The target was a universal stress protein from Halobacteria, possibly a single domain of it.

Target sequence: MTQLTTRVLIPIAHEDDAERTCDAIIEHLSSEDASSKFTIVHVIEKGGGTPDKAPLAAREDQAERIFSLVEQRLQAAGYETESRLEYGTDVAEVLSDVAVDIDATSLVFVPRPQGRLSRLLTGNASTRLISDAPVPVIALPQPTDDEDD

Starting minibinder: DLEEEVIEFLRRRARRRAPRYRSDIRVFFNDKDYFLAAVLVDSPDGPYIYVRDPDGTTIYRIRLQ

The predicted pose of the binder on its target:
Amino acid sequence: MTQLTTRVLIPIAHEDDAERTCDAIIEHLSSEDASSKFTIVHVIEKGGGTPDKAPLAAREDQAERIFSLVEQRLQAAGYETESRLEYGTDVAEVLSDVAVDIDATSLVFVPRPQGRLSRLLTGNASTRLISDAPVPVIALPQPTDDEDD
Amino acid sequence: DLEEEVIEFLRRRARRRAPRYRSDIRVFFNDKDYFLAAVLVDSPDGPYIYVRDPDGTTIYRIRLQ
Repeated sequence: MTQLTTRVLIPIAHEDDAERTCDAIIEHLSSEDASSKFTIVHVIEKGGGTPDKAPLAAREDQAERIFSLVEQRLQAAGYETESRLEYGTDVAEVLSDVAVDIDATSLVFVPRPQGRLSRLLTGNASTRLISDAPVPVIALPQPTDDEDD
Repeated sequence: DLEEEVIEFLRRRARRRAPRYRSDIRVFFNDKDYFLAAVLVDSPDGPYIYVRDPDGTTIYRIRLQ
């Protein structure tokens, strides 16, 4: 019987999410005793529909910073990791394809808080990911940081 | 088969009584939201997984004994 955490896909959209995601994984998944492999994925939207027209190199630099932080933190906690930079026109479709390709057992993310009130999933990418993913999607709570701002 | 793995994952979380494991956890699978509420872990009837549809309405619940 394969546990949900055996092969985990972790999508990270922004550098600002990376530390929080690592903290949540370590806090909530460390009690699973099975060996886990974590694949960190960042998707660069391809197709040129972006209004700000950020240079590709700058977007790739952000991906590298995400991967360096997450790999360092999770490997120090004892997890096997790999990172994948992906390109596509539909983020949820790309993540679903990667999940199939790596034979993921689950997809794990931390929902963003909205304003001062914490909320469940926000944004179109999160909604589509939940509805389209070919594997169970685990939404982890925010890491506990009430005193640390 | 995957549904059983979802339930077992949540059952392991429900057995933990440390404060860091009292957070709400959700697993989305097959158009359902499997919800383990932190506040219900110490319920006299035992903990439950609330299985909800996409609208957030509870369809049924699973006692985790």

Nothing was tested at the bench, so every structure and every effect on binding here is a computed prediction.

The first design, Phe9→Ala + Arg12→Ile + Ile25→Val, was predicted to be very harmful. In the binder's first helix, Phe9 had nestled against target Leu4, Thr5, Leu29 and Ile138, and Arg12 had formed a salt bridge with target Glu32. Ile25, in the first strand, only grazed the target. No reliable binding mode remained. Losing the ring and the charge may both have mattered, but their effects could not be separated.

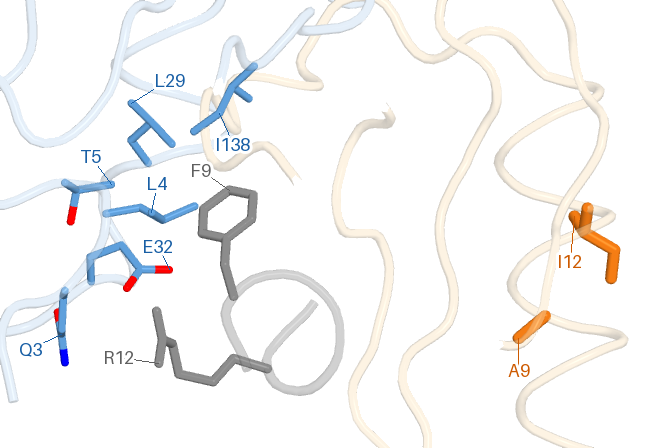
Phe9→Ala and Arg12→Ile overlaid on the earlier pose near target Leu4, Leu29, Glu32 and Ile138, with old side chains gray, new ones orange and target residues blue. In every panel, a dashed line is a polar contact in that particular model; some don't hold up in repeat predictions, and the text doesn't count them.

Arg13→Ile + Ser23→Glu + Phe28→Trp was predicted to destabilize the complex severely, leaving its arrangement uncertain. Binder Arg13 had hydrogen-bonded to target Ser31 and the His28 backbone and paired with Glu32, none of which an isoleucine side chain can do. Loop residue Ser23 had touched target Pro141, while strand residue Phe28 had covered Ile130 and Val137. Any of the three mutations could have been responsible.

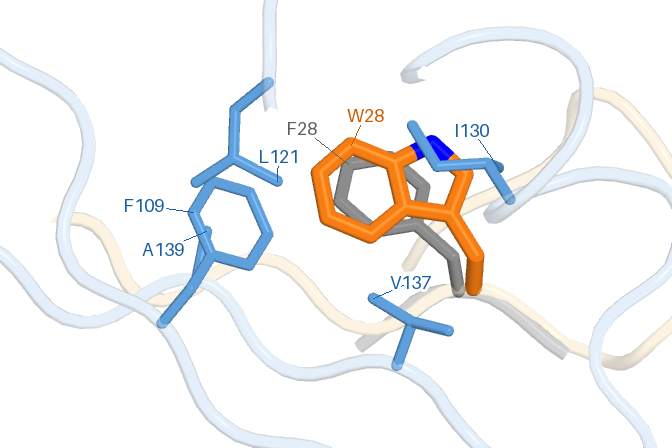
Phe28→Trp among target Phe109, Ile130, Val137 and Ala139.

Glu5→Gln + Val6→Lys + Phe28→Asp came out as strongly harmful in the prediction, with no dependable pose. Binder Val6 had rested against target Leu4 and Pro136, and Glu5 against Met1 and Leu4. The mutations at 6 and 28 both put charges on hydrophobic surfaces, where shedding water would probably be costly.

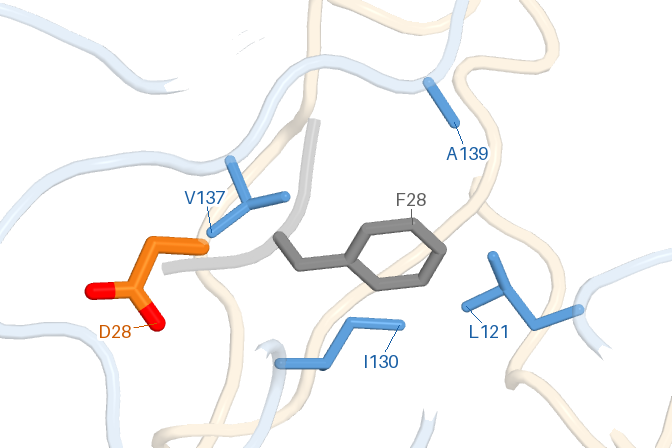
Phe28→Asp overlaid on the earlier pose beside target Ile130 and Val137.

Phe9→Thr alone was predicted to be highly destabilizing, and the binder could no longer be placed with confidence. Threonine is short, partly polar and a poor helix former, so it probably could not span target Leu4, Leu29 and Ile138 as the ring had.

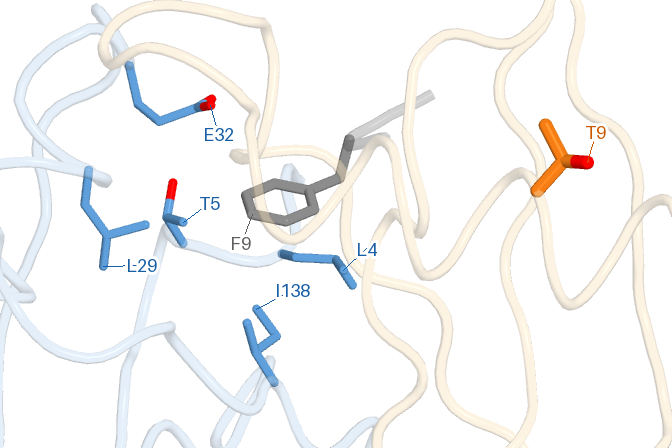
Phe9→Thr overlaid on the earlier pose near target Leu4, Thr5, Leu29 and Ile138.

For Asp24→Leu, the prediction was a large destabilization. This first-strand residue had only brushed target Pro141, and leucine added just a glancing approach to Ala139. Elsewhere, binder Arg12 lost its salt bridge to target Glu32. The local contacts did not explain so large an effect.

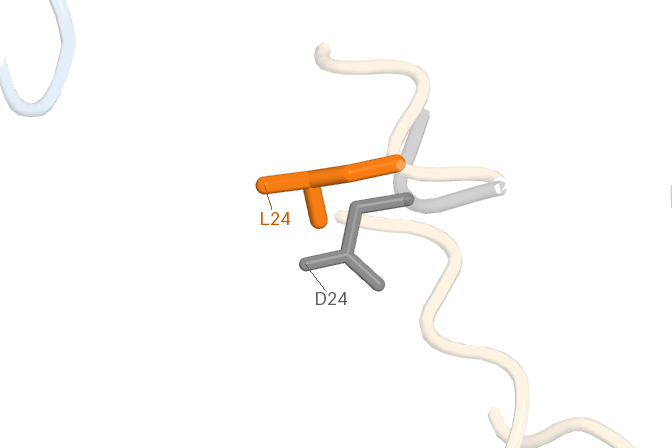
Asp24→Leu, with no target residue close enough to be drawn.

Glu5→His + Arg26→Asn + Phe28→Gln was predicted to do serious harm and yielded no trustworthy complex. The backbones of binder residues 26 and 28 had hydrogen-bonded to target Ala139 and Val137, pairing strand with strand. Asparagine suits strands poorly and glutamine offers little hydrophobic surface, so either may have undermined that pairing, though the helix mutation could also have contributed.

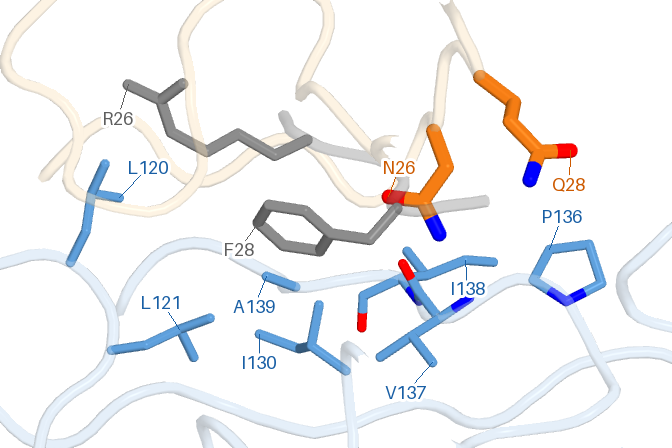
Phe28→Gln and Arg26→Asn overlaid on the earlier pose along target Ile130, Val137 and Ala139.

Severe destabilization was predicted for Glu5→Leu + Asp24→Glu + Phe28→His, whose position on the target was unresolved. Histidine kept a ring at binder position 28, but a smaller, more polar one, perhaps ill suited to target Ile130 and Val137. The accompanying mutations prevented a firm conclusion.

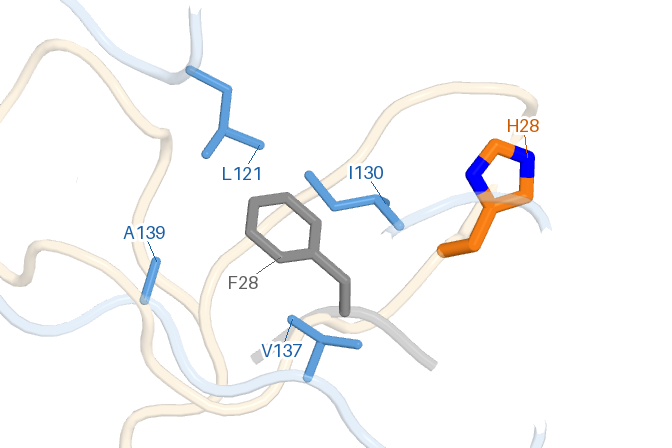
Phe28→His overlaid on the earlier pose beside target Ile130 and Val137.

Glu5→Gln + Arg16→Phe + Phe28→Arg was predicted to be very damaging, and no credible pose emerged. Helix residue Arg16 had made only fleeting contact with target Ser31. Placing a charge against target Ile130 and Val137 seemed a likelier problem, although every polar replacement of Phe28 had also come with a mutation at Glu5.

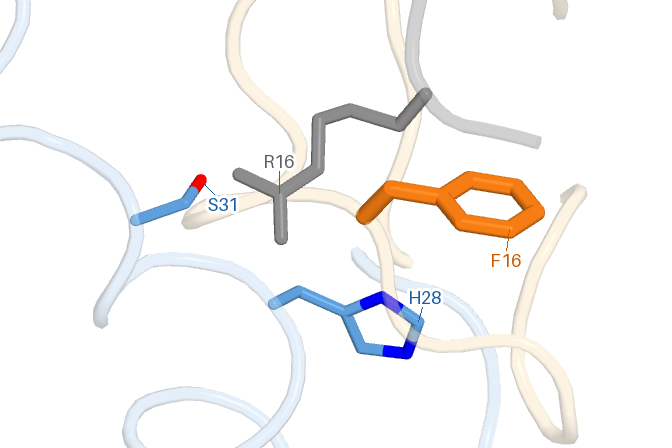
Arg16→Phe overlaid on the earlier pose near target His28 and Ser31.

On its own, Phe29→Asp was predicted to destabilize the complex greatly. The binder's ring had lain against target Pro136, a favorable pairing of aromatic and proline surfaces. Aspartate, charged and a weak strand former, probably could not replace it, and the binding mode became uncertain.

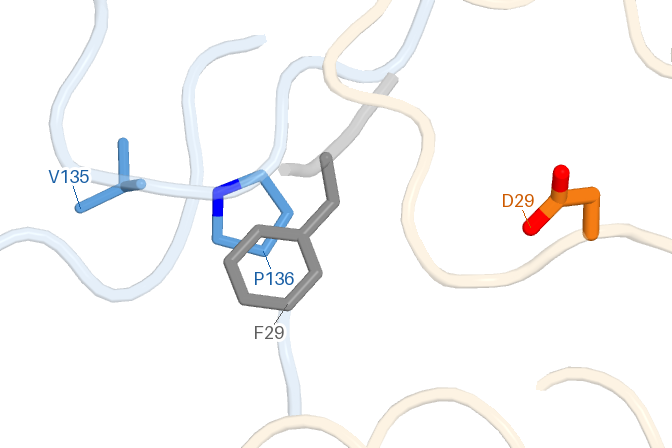
Phe29→Asp overlaid on the earlier pose beside target Val135 and Pro136.

Phe9→Val proved very harmful in the model. The binder adopted a different pose, in which Val9 had no lasting contact with the target. Together with the alanine and threonine variants, this suggested that the position needed bulk and reach, with hydrophobicity alone being insufficient.

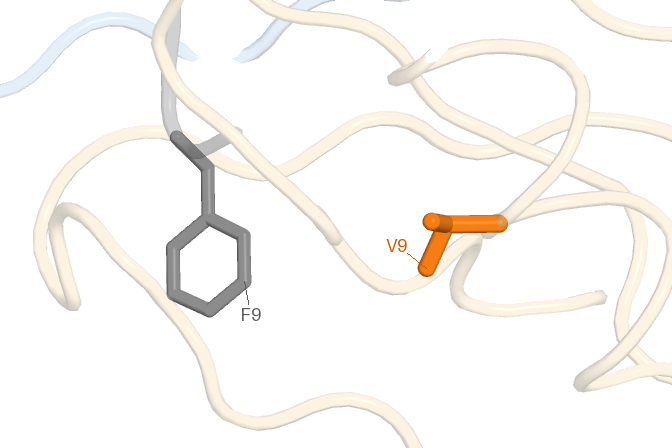
Phe9→Val with the old binder overlaid on the new pose and no target residue close enough to be drawn.

The predicted effect of Glu5→Ile was strongly harmful. Binder Glu5 had leaned against target Met1 and Leu4, yet the more hydrophobic side chain left no well-defined complex. The contacts offered no clear reason. This result also meant that the earlier designs altering both 5 and 28 could not be blamed on position 28 alone.

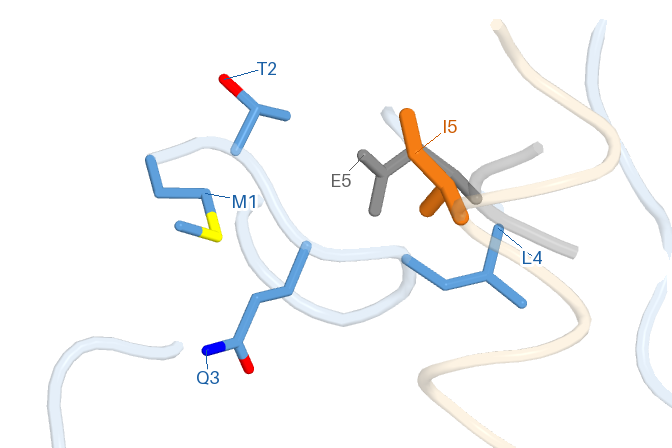
Glu5→Ile near target Met1, Thr2, Gln3 and Leu4.

Arg26→Val was predicted to stabilize the complex, and it replaced the starting design as the current lead. Valine kept the backbone hydrogen bond to target Ala139. Binder Ile25 gained contact with target His28, and binder Phe35 with Ile130, while Val6 lost touch with Leu4 and Pro136. Since valine favors strands, it may have helped by steadying the binder's pairing edge.

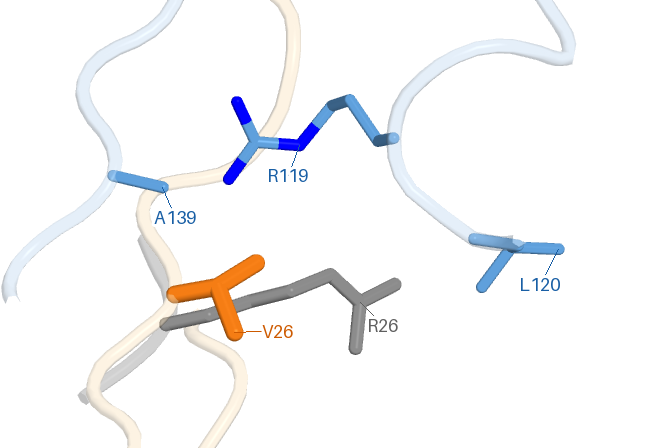
Arg26→Val near target Arg119, Leu120 and Ala139.

Added to the current lead, Arg22→Met was predicted to be harmless but no improvement, and was not kept. This loop arginine had just skimmed target Thr144, and methionine made no persistent contact. The pose shifted and binder Ile25 left target Pro141, at little apparent cost.

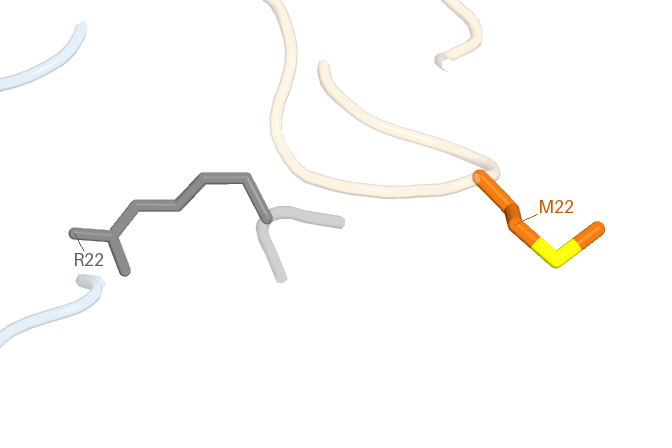
Arg22→Met with the old binder overlaid on the new pose and no target residue close enough to be drawn.

Arg22→Thr was neutral in the prediction, so the current lead stood. Threonine also gave up the faint contact with target Thr144. That two such different replacements were tolerated suggested this binder position contributed little.

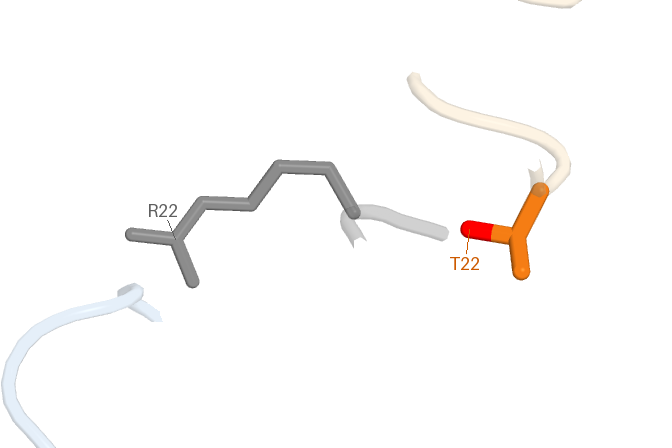
Arg22→Thr with the old binder overlaid on the new pose and no target residue close enough to be drawn.

Tyr21→Gly + Phe28→Trp + Asn30→Tyr was predicted to be helpful and became the current lead, retaining Val26. Binder Trp28 preserved the contacts with target Ile130 and Val137, including the backbone bond, and extended to Phe109 and Ala139. Where Asn30 had only skirted target Ser131 and Ala133, Tyr30 lay against Ser131 and hydrogen-bonded to its backbone. Loop position 21 had no stable target contact before or after.

As the pose shifted, binder Val6 regained target Leu4, Ile25 left His28, and Arg13 traded its bond to the His28 backbone for contact and a hydrogen bond with that side chain. The larger aromatics plausibly drove the gain, though neither was tested alone. Tryptophan's presence here suggested that its earlier failure arose from the accompanying mutations or the different background.

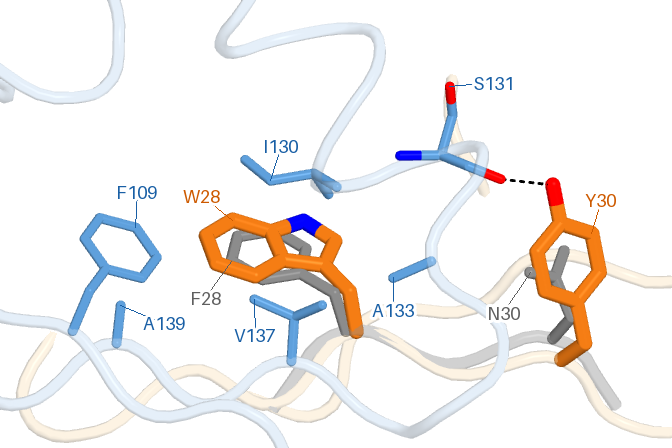
Phe28→Trp and Asn30→Tyr against target Phe109, Ile130, Ser131, Val137 and Ala139.

Leu2→Met + Asp24→Gly + Leu40→Ile was predicted to destabilize the complex relative to the current lead and was dropped. Binder Met2 touched target Pro136 as leucine had, Gly24 kept only a marginal approach to Pro141, and position 40 in the second strand stayed off the interface. The helix contacts just gained at target Leu4 and His28 reverted, and binder Ile25 returned to His28. Glycine may have loosened the strand, but it was not tested separately.

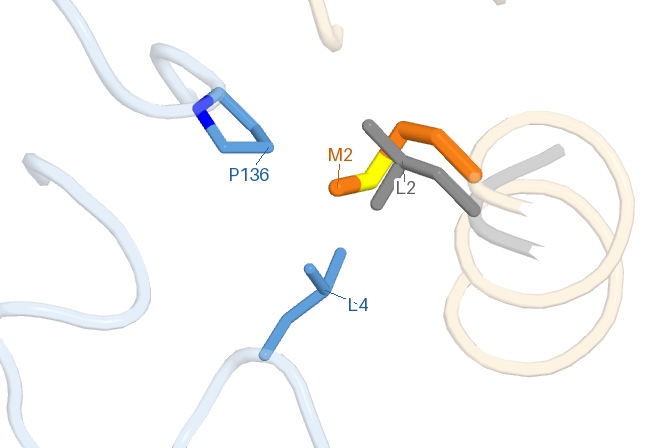
Leu2→Met beside target Leu4 and Pro136.

The best design overall carried Tyr21→Gly + Arg26→Val + Phe28→Trp + Asn30→Tyr. It was predicted to be far better than the start, with a confidently modelled interface.

Final minibinder: DLEEEVIEFLRRRARRRAPRGRSDIVVWFYDKDYFLAAVLVDSPDGPYIYVRDPDGTTIYRIRLQ

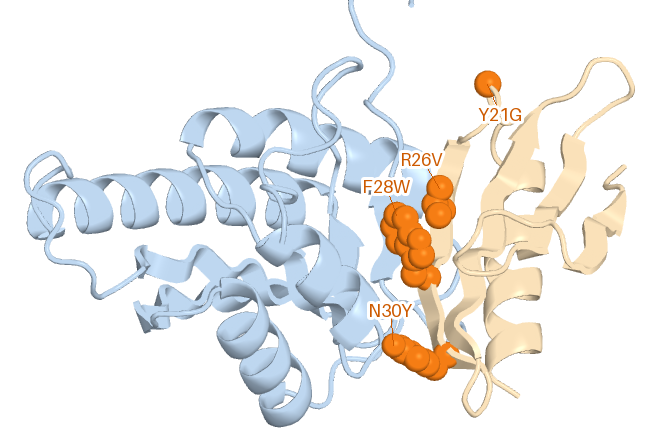
The whole final complex, with the target pale blue, the binder pale orange and side chains that differ from the start as orange spheres.

The predictions favored a binder strand paired with target Val137 and Ala139 through the backbones of residues 28 and 26, with strand-forming valine at 26. Large aromatics suited the surrounding surface: binder Trp28 over target Phe109 and Ile130, Phe29 on Pro136, and Tyr30 at Ser131, supported by Phe35. On the helix, they favored bulky Phe9 against target Leu4, Leu29 and Ile138, with arginines at 13, 16 and 17 addressing the polar patch of target Glu27, His28 and Glu32.

Binder position 22 tolerated change. The predictions argued against small side chains at 9, aspartate at 29, isoleucine at 5 and leucine at 24, and, less conclusively, against polar or charged side chains at 28.